Student: The target is 50S ribosomal protein L33, with this sequence: MAFADKNPKGVTYYLHTMVVRLKGSGKKQTIYYFARKVGRNALDRVPSGYKVIHSRRTGLPLLKKG

The starting binder is an antibody Fv: VH: QVQLVQSGAEVKKPGSSVKVSCKASGGDFSFMFIHWVRQAPGQGLEWMGIIIIMLGKTYYNQRFKGRVTITADESTSTAYMELSSLRSEDTAVYYCARVSSDTDPTMAIDVWGQGTLVTVSS VL: DIVMTQTPLSLSVTPGQPASISCRSSQSLLSSNGYTFLHWYLQKPGQSPQLLIYEVSNRDSGVPDRFSGSGSGTDFTLKISRVEAEDVGVYYCMQSNYLAPTFGQGTKLEIK

Computed backbone of the complex, before any changes:
Amino acid sequence: MAFADKNPKGVTYYLHTMVVRLKGSGKKQTIYYFARKVGRNALDRVPSGYKVIHSRRTGLPLLKKG
Amino acid sequence: QVQLVQSGAEVKKPGSSVKVSCKASGGDFSFMFIHWVRQAPGQGLEWMGIIIIMLGKTYYNQRFKGRVTITADESTSTAYMELSSLRSEDTAVYYCARVSSDTDPTMAIDVWGQGTLVTVSS
Amino acid sequence: DIVMTQTPLSLSVTPGQPASISCRSSQSLLSSNGYTFLHWYLQKPGQSPQLLIYEVSNRDSGVPDRFSGSGSGTDFTLKISRVEAEDVGVYYCMQSNYLAPTFGQGTKLEIK
Repeated sequence: MAFADKNPKGVTYYLHTMVVRLKGSGKKQTIYYFARKVGRNALDRVPSGYKVIHSRRTGLPLLKKG
Repeated sequence: QVQLVQSGAEVKKPGSSVKVSCKASGGDFSFMFIHWVRQAPGQGLEWMGIIIIMLGKTYYNQRFKGRVTITADESTSTAYMELSSLRSEDTAVYYCARVSSDTDPTMAIDVWGQGTLVTVSS
Repeated sequence: DIVMTQTPLSLSVTPGQPASISCRSSQSLLSSNGYTFLHWYLQKPGQSPQLLIYEVSNRDSGVPDRFSGSGSGTDFTLKISRVEAEDVGVYYCMQSNYLAPTFGQGTKLEIK
């Protein structure tokens, strides 16, 4: 079940994760993002060491370390 | 239903810069994943980079090594690709292209802009 | 970078005959989630590329069933069971792993 965040405007977003390949080194990095629907990369909980924050202007959710 | 409409053809001199626009309609621009791909005359497709608009994050093909800048303006639903220090080898058609998903940026590209010819000549 | 290699680079086919295009990747395209990020595109003369097949074998909406895709791991094939005049153009395979897609060199299909 995907982790859902209802933002201050009442809109629900679902947490996702994926791995990207960093330029030059070829190292892989995990990134996190929210989307309006549950997709194949959905994540069921906020990873340890992260918290949900919201853009003040748009209310869009993001993960930040802390 | 999603459409990508690009700016018109450009003729540029070596050493200058070009900025191509890509206006999206028919979808939620903030959640789009947009690639830029170019094609030199008679040649194949070359990936330049991607923007994850919601995050404001870009990832670039290292081959362009800092010459490419991809941006987006959410207020106009328009993505931009700027290529600097132009050389004759940069003569190509430049495409913007949308990923078929708003949840997984590794899915296929399903919508392409019409392409923008950039000709670099002295 | 994941290198995508297509063979042949050109085909000349009599209408109604089959065509087959091979695509090989320098490393497996199977993700940890069990998905394979291999797609096929057709670029008709003077047009932008258009999606034909996504994730190895799934036809995009409106693509005729004479087009089929198969393969796994590093080896993939696009088949056209009966080539028609509208099928002319350049075919590309593309991998989309890790937000760093790469394309095959392209295979030009002509009618003879």

Where do they meet?

Tutor: Every structure and binding effect here is computed, not measured. Numbering runs sequentially along each chain. The antibody covers target strands bearing Met18, Val19, Val20 and Tyr33, a patch formed by target Tyr13, Ala35 and Leu60, and a basic loop. In that loop, target Arg36 pairs with heavy-chain Asp28, and target Arg40 with heavy-chain Asp104 and light-chain Glu55.

Student: What does the first step, heavy-chain D28T with light-chain L99I, do?

Tutor: Heavy-chain Asp28 rests against its partner, target Arg36, and light-chain Leu99 lies on target Met18 and Val20. The variant is a poorer predicted binder, so the start remains the baseline. It has no reliable pose. Losing the charge or moving the leucine's branch nearer the backbone could be responsible.

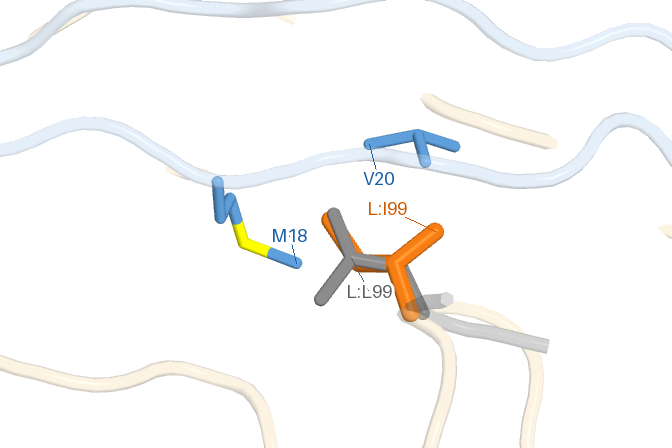
Light-chain L99I is shown by target Met18 and Val20, with the old side chain gray, the new one orange and target residues blue. In every panel, a dashed line is a polar contact in that particular model; only those that persist from model to model count as bonds in the text.

Student: And heavy-chain T106W?

Tutor: This CDR-H3 threonine only grazes target Met18. Predicted affinity is far lower, and the complex cannot be placed with confidence. Perhaps a broad, rigid indole does not fit this loop.

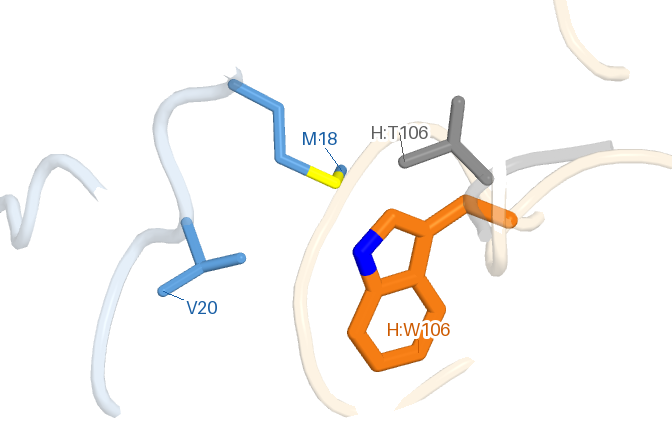
Heavy-chain T106W appears beside target Met18 and Val20.

Student: What about heavy-chain Y59P with light-chain Y35H?

Tutor: Heavy-chain Tyr59, in CDR-H2, touches target Val20, while light-chain Tyr35, in CDR-L1, lies against target Arg40. Predicted binding is about the same, and the baseline stays. Proline meets target Leu22 instead, and histidine keeps the arginine contact and adds a hydrogen bond to it, which may make up for the tyrosines.

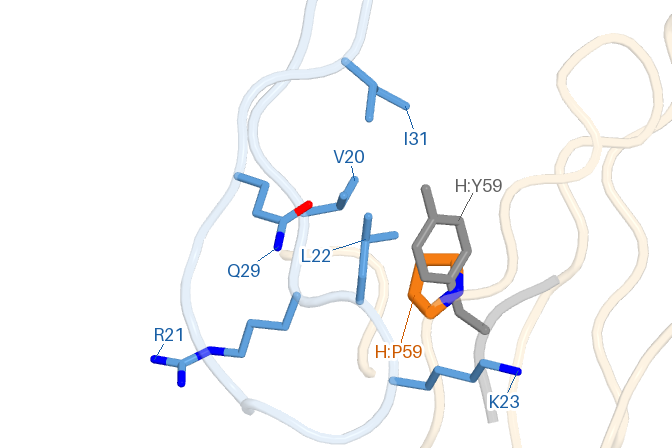
Heavy-chain Y59P is drawn with target residues including Val20, Leu22 and Gln29.

Student: Suppose the only mutation is light-chain Y35R.

Tutor: That replaces the ring against target Arg40 with a positive side chain. Predicted affinity hardly moves, so it is not kept. Like charges now sit close together, and the salt bridge from light-chain Glu55 is lost. Gains elsewhere, including a hydrogen bond from heavy-chain Tyr59 to target Gln29, may compensate.

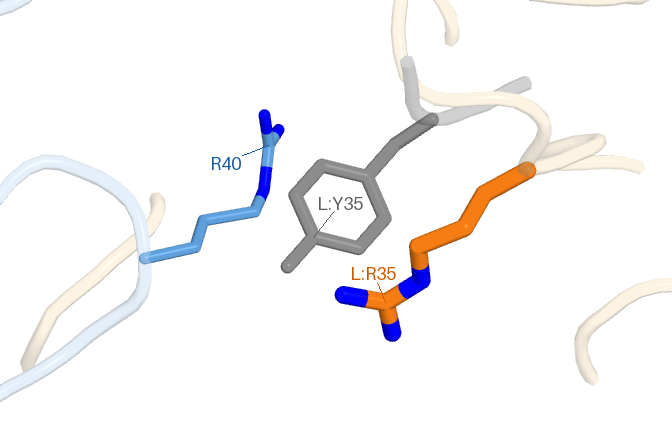
Light-chain Y35R is shown next to target Arg40.

Student: And light-chain Y35Q?

Tutor: The same ring on target Arg40 gives way to a neutral amide. Predicted binding is essentially unchanged, and the baseline stands. Glutamine also leans on the arginine, suggesting that this contact needs no aromatic ring.

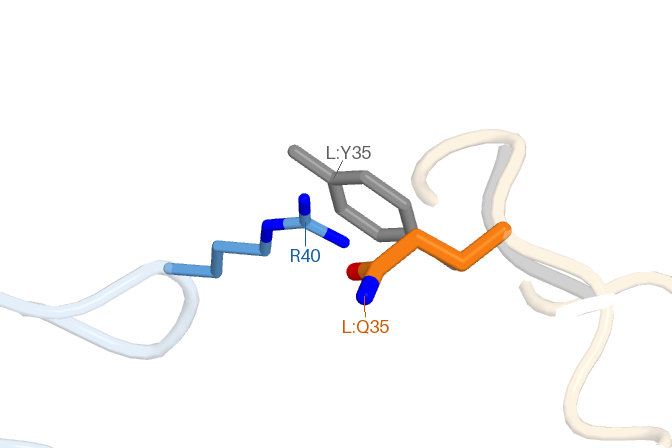
Light-chain Y35Q appears with target Arg40.

Student: How does heavy-chain F31Y with light-chain N33W fare?

Tutor: Heavy-chain Phe31, in CDR-H1, nestles among target Tyr13, Ala35, Arg36 and Leu60. Light-chain Asn33 brushes target Arg40 and Asn41. The pair is predicted to weaken binding greatly, and no dependable pose emerges. A hydroxyl may be costly in that largely nonpolar patch, or tryptophan may crowd the target loop.

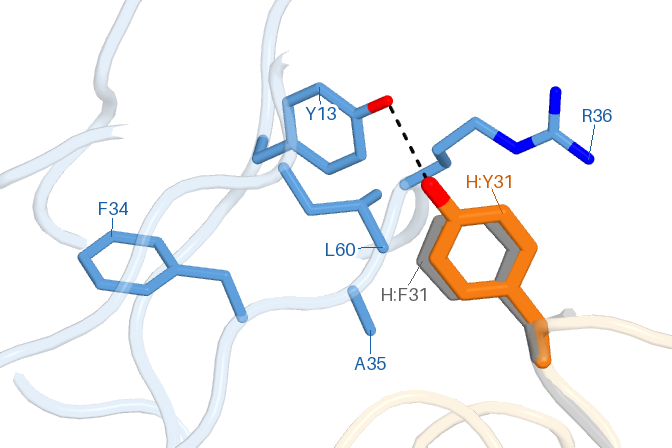
Heavy-chain F31Y is shown among target Tyr13, Phe34, Ala35, Arg36 and Leu60.

Student: What happens with heavy-chain F33K and light-chain Y98D?

Tutor: Heavy-chain Phe33 lightly touches target Tyr33. Light-chain Tyr98, in CDR-L3, covers target Val19, Arg21 and Lys28, hydrogen bonding to the lysine. This variant is much less likely to bind, by the model. Its pose is uncertain, but swapping rings for charges plausibly removes useful nonpolar surface, even with basic target residues near the aspartate.

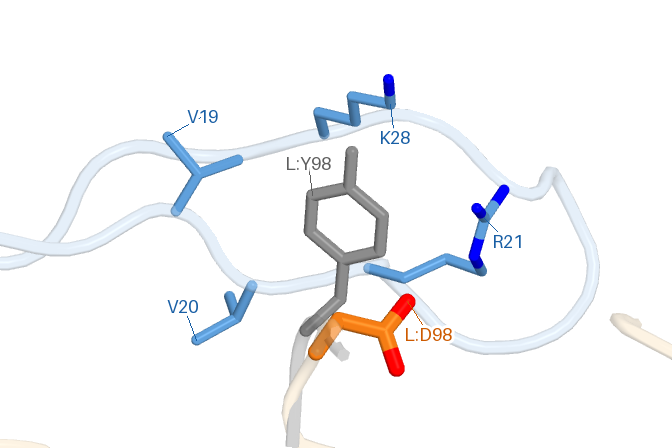
Light-chain Y98D is overlaid on the baseline pose by target Val19, Val20, Arg21 and Lys28.

Student: What about heavy-chain Y59L with light-chain Y35L?

Tutor: These tyrosines touch target Val20 and Arg40, respectively. Predicted affinity is much the same, so the start is still the baseline. Each leucine keeps its predecessor's partner, and heavy-chain Lys57 reaches target Gln29 and Ile31. Aliphatic contact seems sufficient here.

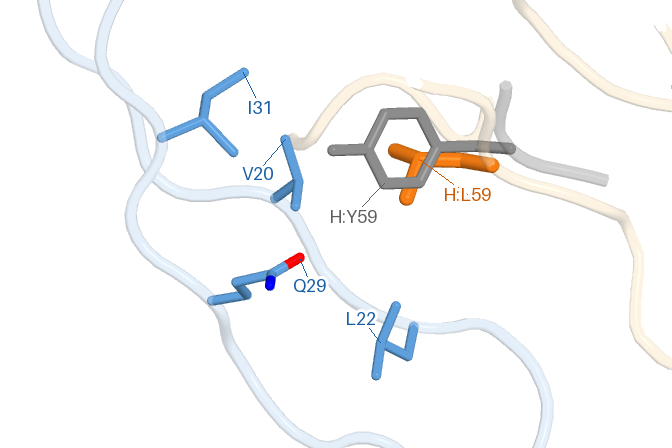
Heavy-chain Y59L appears with target Val20, Leu22, Gln29 and Ile31.

Student: And light-chain Y98W?

Tutor: This is the tyrosine over target Val19, Arg21 and Lys28. The mutation is predicted to strengthen binding and enters the baseline. Tryptophan keeps target Val19 and Arg21 but gives up the lysine. Elsewhere, heavy-chain Tyr59 gains a hydrogen bond to target Gln29, and heavy-chain Asp104 loses its salt bridge. The wider ring probably covers the valine and the arginine's stem well enough to outweigh the losses.

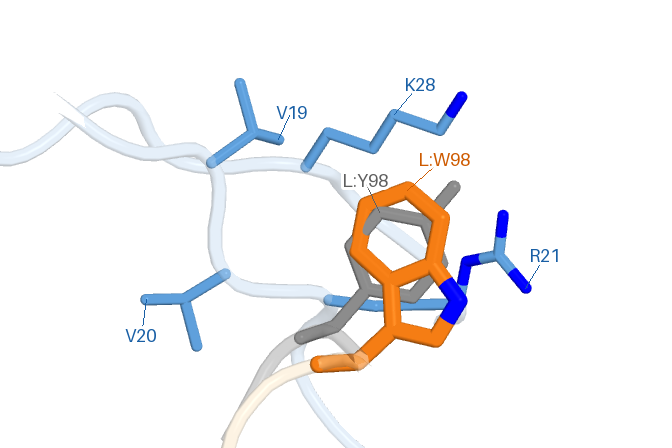
Light-chain Y98W is shown against target Val19, Val20, Arg21 and Lys28.

Student: What does light-chain L99Y do next door?

Tutor: The leucine sits on target Met18 and Val20. Predicted affinity is lower with tyrosine, so leucine stays. The new ring turns to target Arg21, while light-chain Trp98 loses both target Val19 and Arg21. The adjacent rings may be competing for one surface.

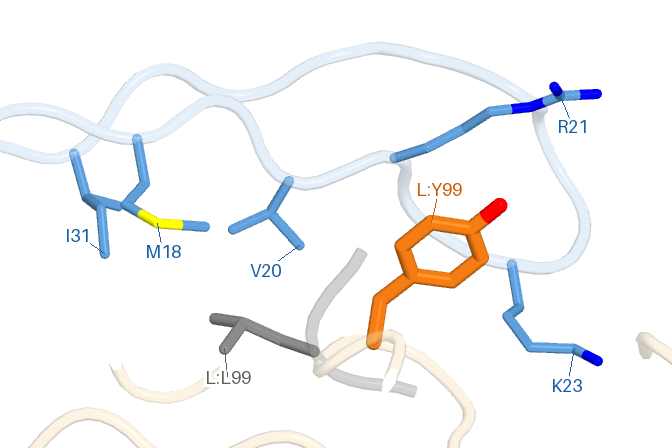
Light-chain L99Y is drawn with target Met18, Val20, Arg21, Lys23 and Ile31.

Student: How about heavy-chain S101V with light-chain A100S?

Tutor: Neither original residue has a steady hold on the target. The variant is a better predicted binder and becomes the baseline. The valine makes no steady contact at this step either, and the serine just skims target Arg21. However, heavy-chain Phe33 settles on target Tyr33, and heavy-chain Asp102 hydrogen bonds to the backbone of target Arg36, while heavy-chain Asp28 and Met107 lose some packing. An indirect effect on loop shape is plausible, though neither mutation can be credited alone.

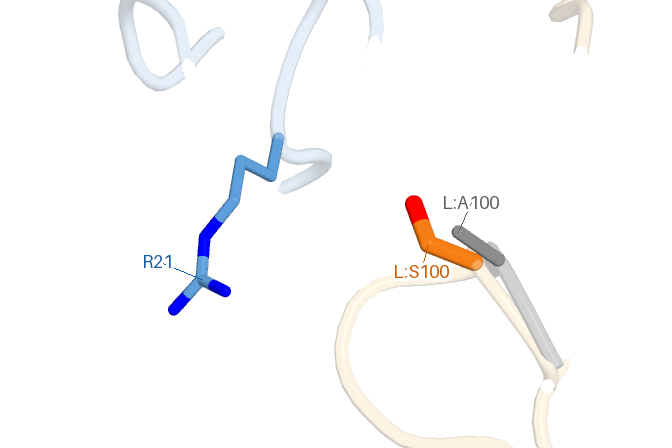
Light-chain A100S appears beside target Arg21.

Student: From there, what about heavy-chain F31Y with light-chain S100T?

Tutor: The phenylalanine occupies the patch of target Tyr13, Ala35, Arg36 and Leu60, and the serine is at the edge of target Arg21. This step is predicted to impair binding severely and is dropped. Tyrosine hydrogen bonds to target Tyr13 but leaves target Ala35, while threonine behaves much like serine. Heavy-chain Asp102 loses its bonds to target Arg36, and heavy-chain Glu74 its salt bridge to target Arg57. Both variants carrying heavy-chain F31Y fare badly, which casts suspicion on the hydroxyl without isolating it.

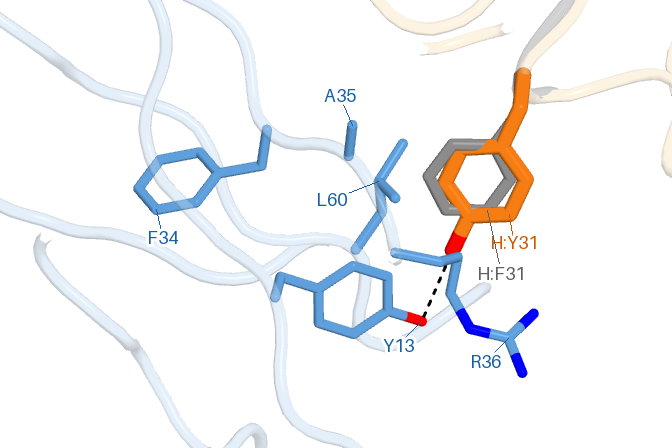
Heavy-chain F31Y is drawn with target Tyr13, Phe34, Ala35, Arg36 and Leu60.

Student: And heavy-chain Y59L/D104H?

Tutor: Heavy-chain Tyr59 now touches target Val20 and Leu22 and hydrogen bonds to target Gln29. Heavy-chain Asp104 only brushes target Tyr33 and Asn41. The result is a far poorer predicted binder, with no trustworthy pose, and the baseline holds. Since the leucine is tolerated in an earlier background, removing an acid near the basic loop may be the larger problem.

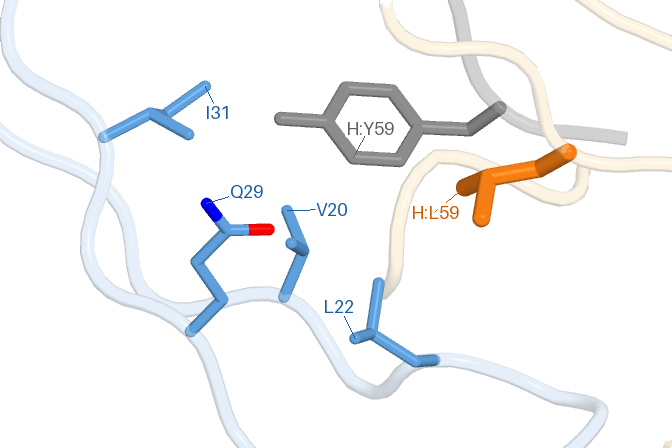
Heavy-chain Y59L is shown near target Val20, Leu22, Gln29 and Ile31.

Student: What about heavy-chain T103S with light-chain L99Y?

Tutor: The threonine contacts target His16, Lys37 and Gly39 and has a backbone hydrogen bond with target Tyr33. The leucine covers target Met18 and Val20. By the model, this variant is far less likely to bind, so it is set aside. Its contacts cannot be read reliably. The tyrosine is already unfavorable alone, and losing threonine's methyl group may add to the cost.

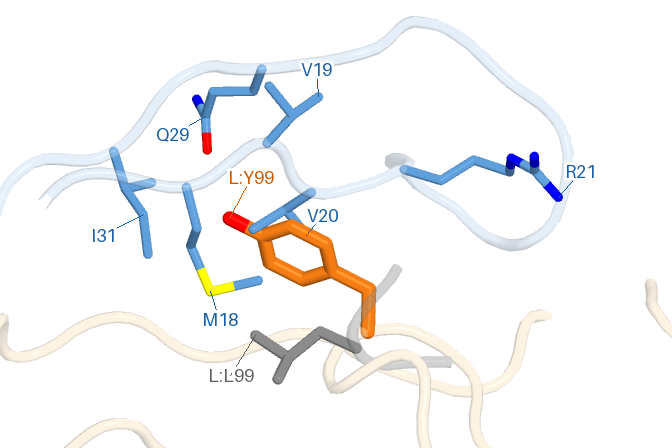
Light-chain L99Y is overlaid on the baseline pose near target residues including Met18, Val20 and Arg21.

Student: And heavy-chain T106K with light-chain N97L?

Tutor: The threonine grazes target Met18, and the asparagine has no steady target partner. Together the mutations are predicted to improve binding, and both are kept. Lysine just reaches target Arg40, and leucine just reaches target Met18. Light-chain Asn33 gains a hydrogen bond to the backbone of target Ala42, while heavy-chain Glu74 loses its salt bridge. These contacts do not clearly explain the gain, though a flexible lysine may fit where tryptophan seems not to.

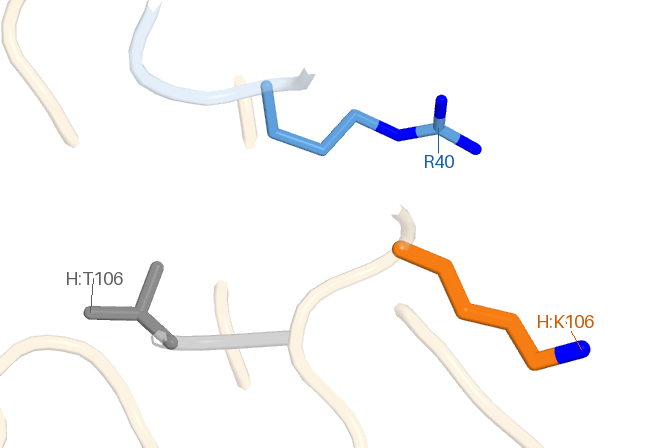
Heavy-chain T106K is shown by target Arg40, with the previous binder overlaid on the new pose.

Student: Which design ranks highest overall?

Tutor: The one with heavy-chain S101V/T106K and light-chain N97L/Y98W/A100S. Its predicted affinity is far higher than the start's, and its interface is modelled with confidence. Its sequence is: VH: QVQLVQSGAEVKKPGSSVKVSCKASGGDFSFMFIHWVRQAPGQGLEWMGIIIIMLGKTYYNQRFKGRVTITADESTSTAYMELSSLRSEDTAVYYCARVSVDTDPKMAIDVWGQGTLVTVSS VL: DIVMTQTPLSLSVTPGQPASISCRSSQSLLSSNGYTFLHWYLQKPGQSPQLLIYEVSNRDSGVPDRFSGSGSGTDFTLKISRVEAEDVGVYYCMQSLWLSPTFGQGTKLEIK

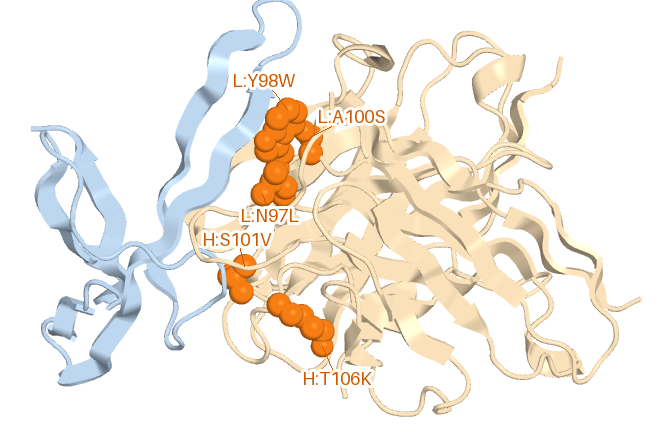
The whole final complex is shown with the target pale blue, the binder pale orange and side chains that differ from the start as orange spheres.

Student: So what does this target want from a binder?

Tutor: The predictions favor nonpolar cover for its strands. That means tryptophan at light-chain 98 over target Val19 and Arg21, leucine at light-chain 99 on target Met18, Val20 and Ile31, and phenylalanine at heavy-chain 31 by target Tyr13, Ala35 and Leu60. In the final model, heavy-chain Phe33, Met54 and Val101 also gather around target Tyr33.

For the basic loop, they favor acidic and polar partners: heavy-chain Asp28 and Asp102 at target Arg36, light-chain Glu55 at target Arg40, and light-chain Asn33 along the loop's backbone. Light-chain 35 accepts varied side chains, as does heavy-chain 59 in the starting background.

The predictions argue most directly against tryptophan at heavy-chain 106 and tyrosine at light-chain 99. With less certainty, because those mutations come in pairs, they also discourage adding a hydroxyl at heavy-chain 31, putting charges at heavy-chain 33 or light-chain 98, and removing acids near the basic loop.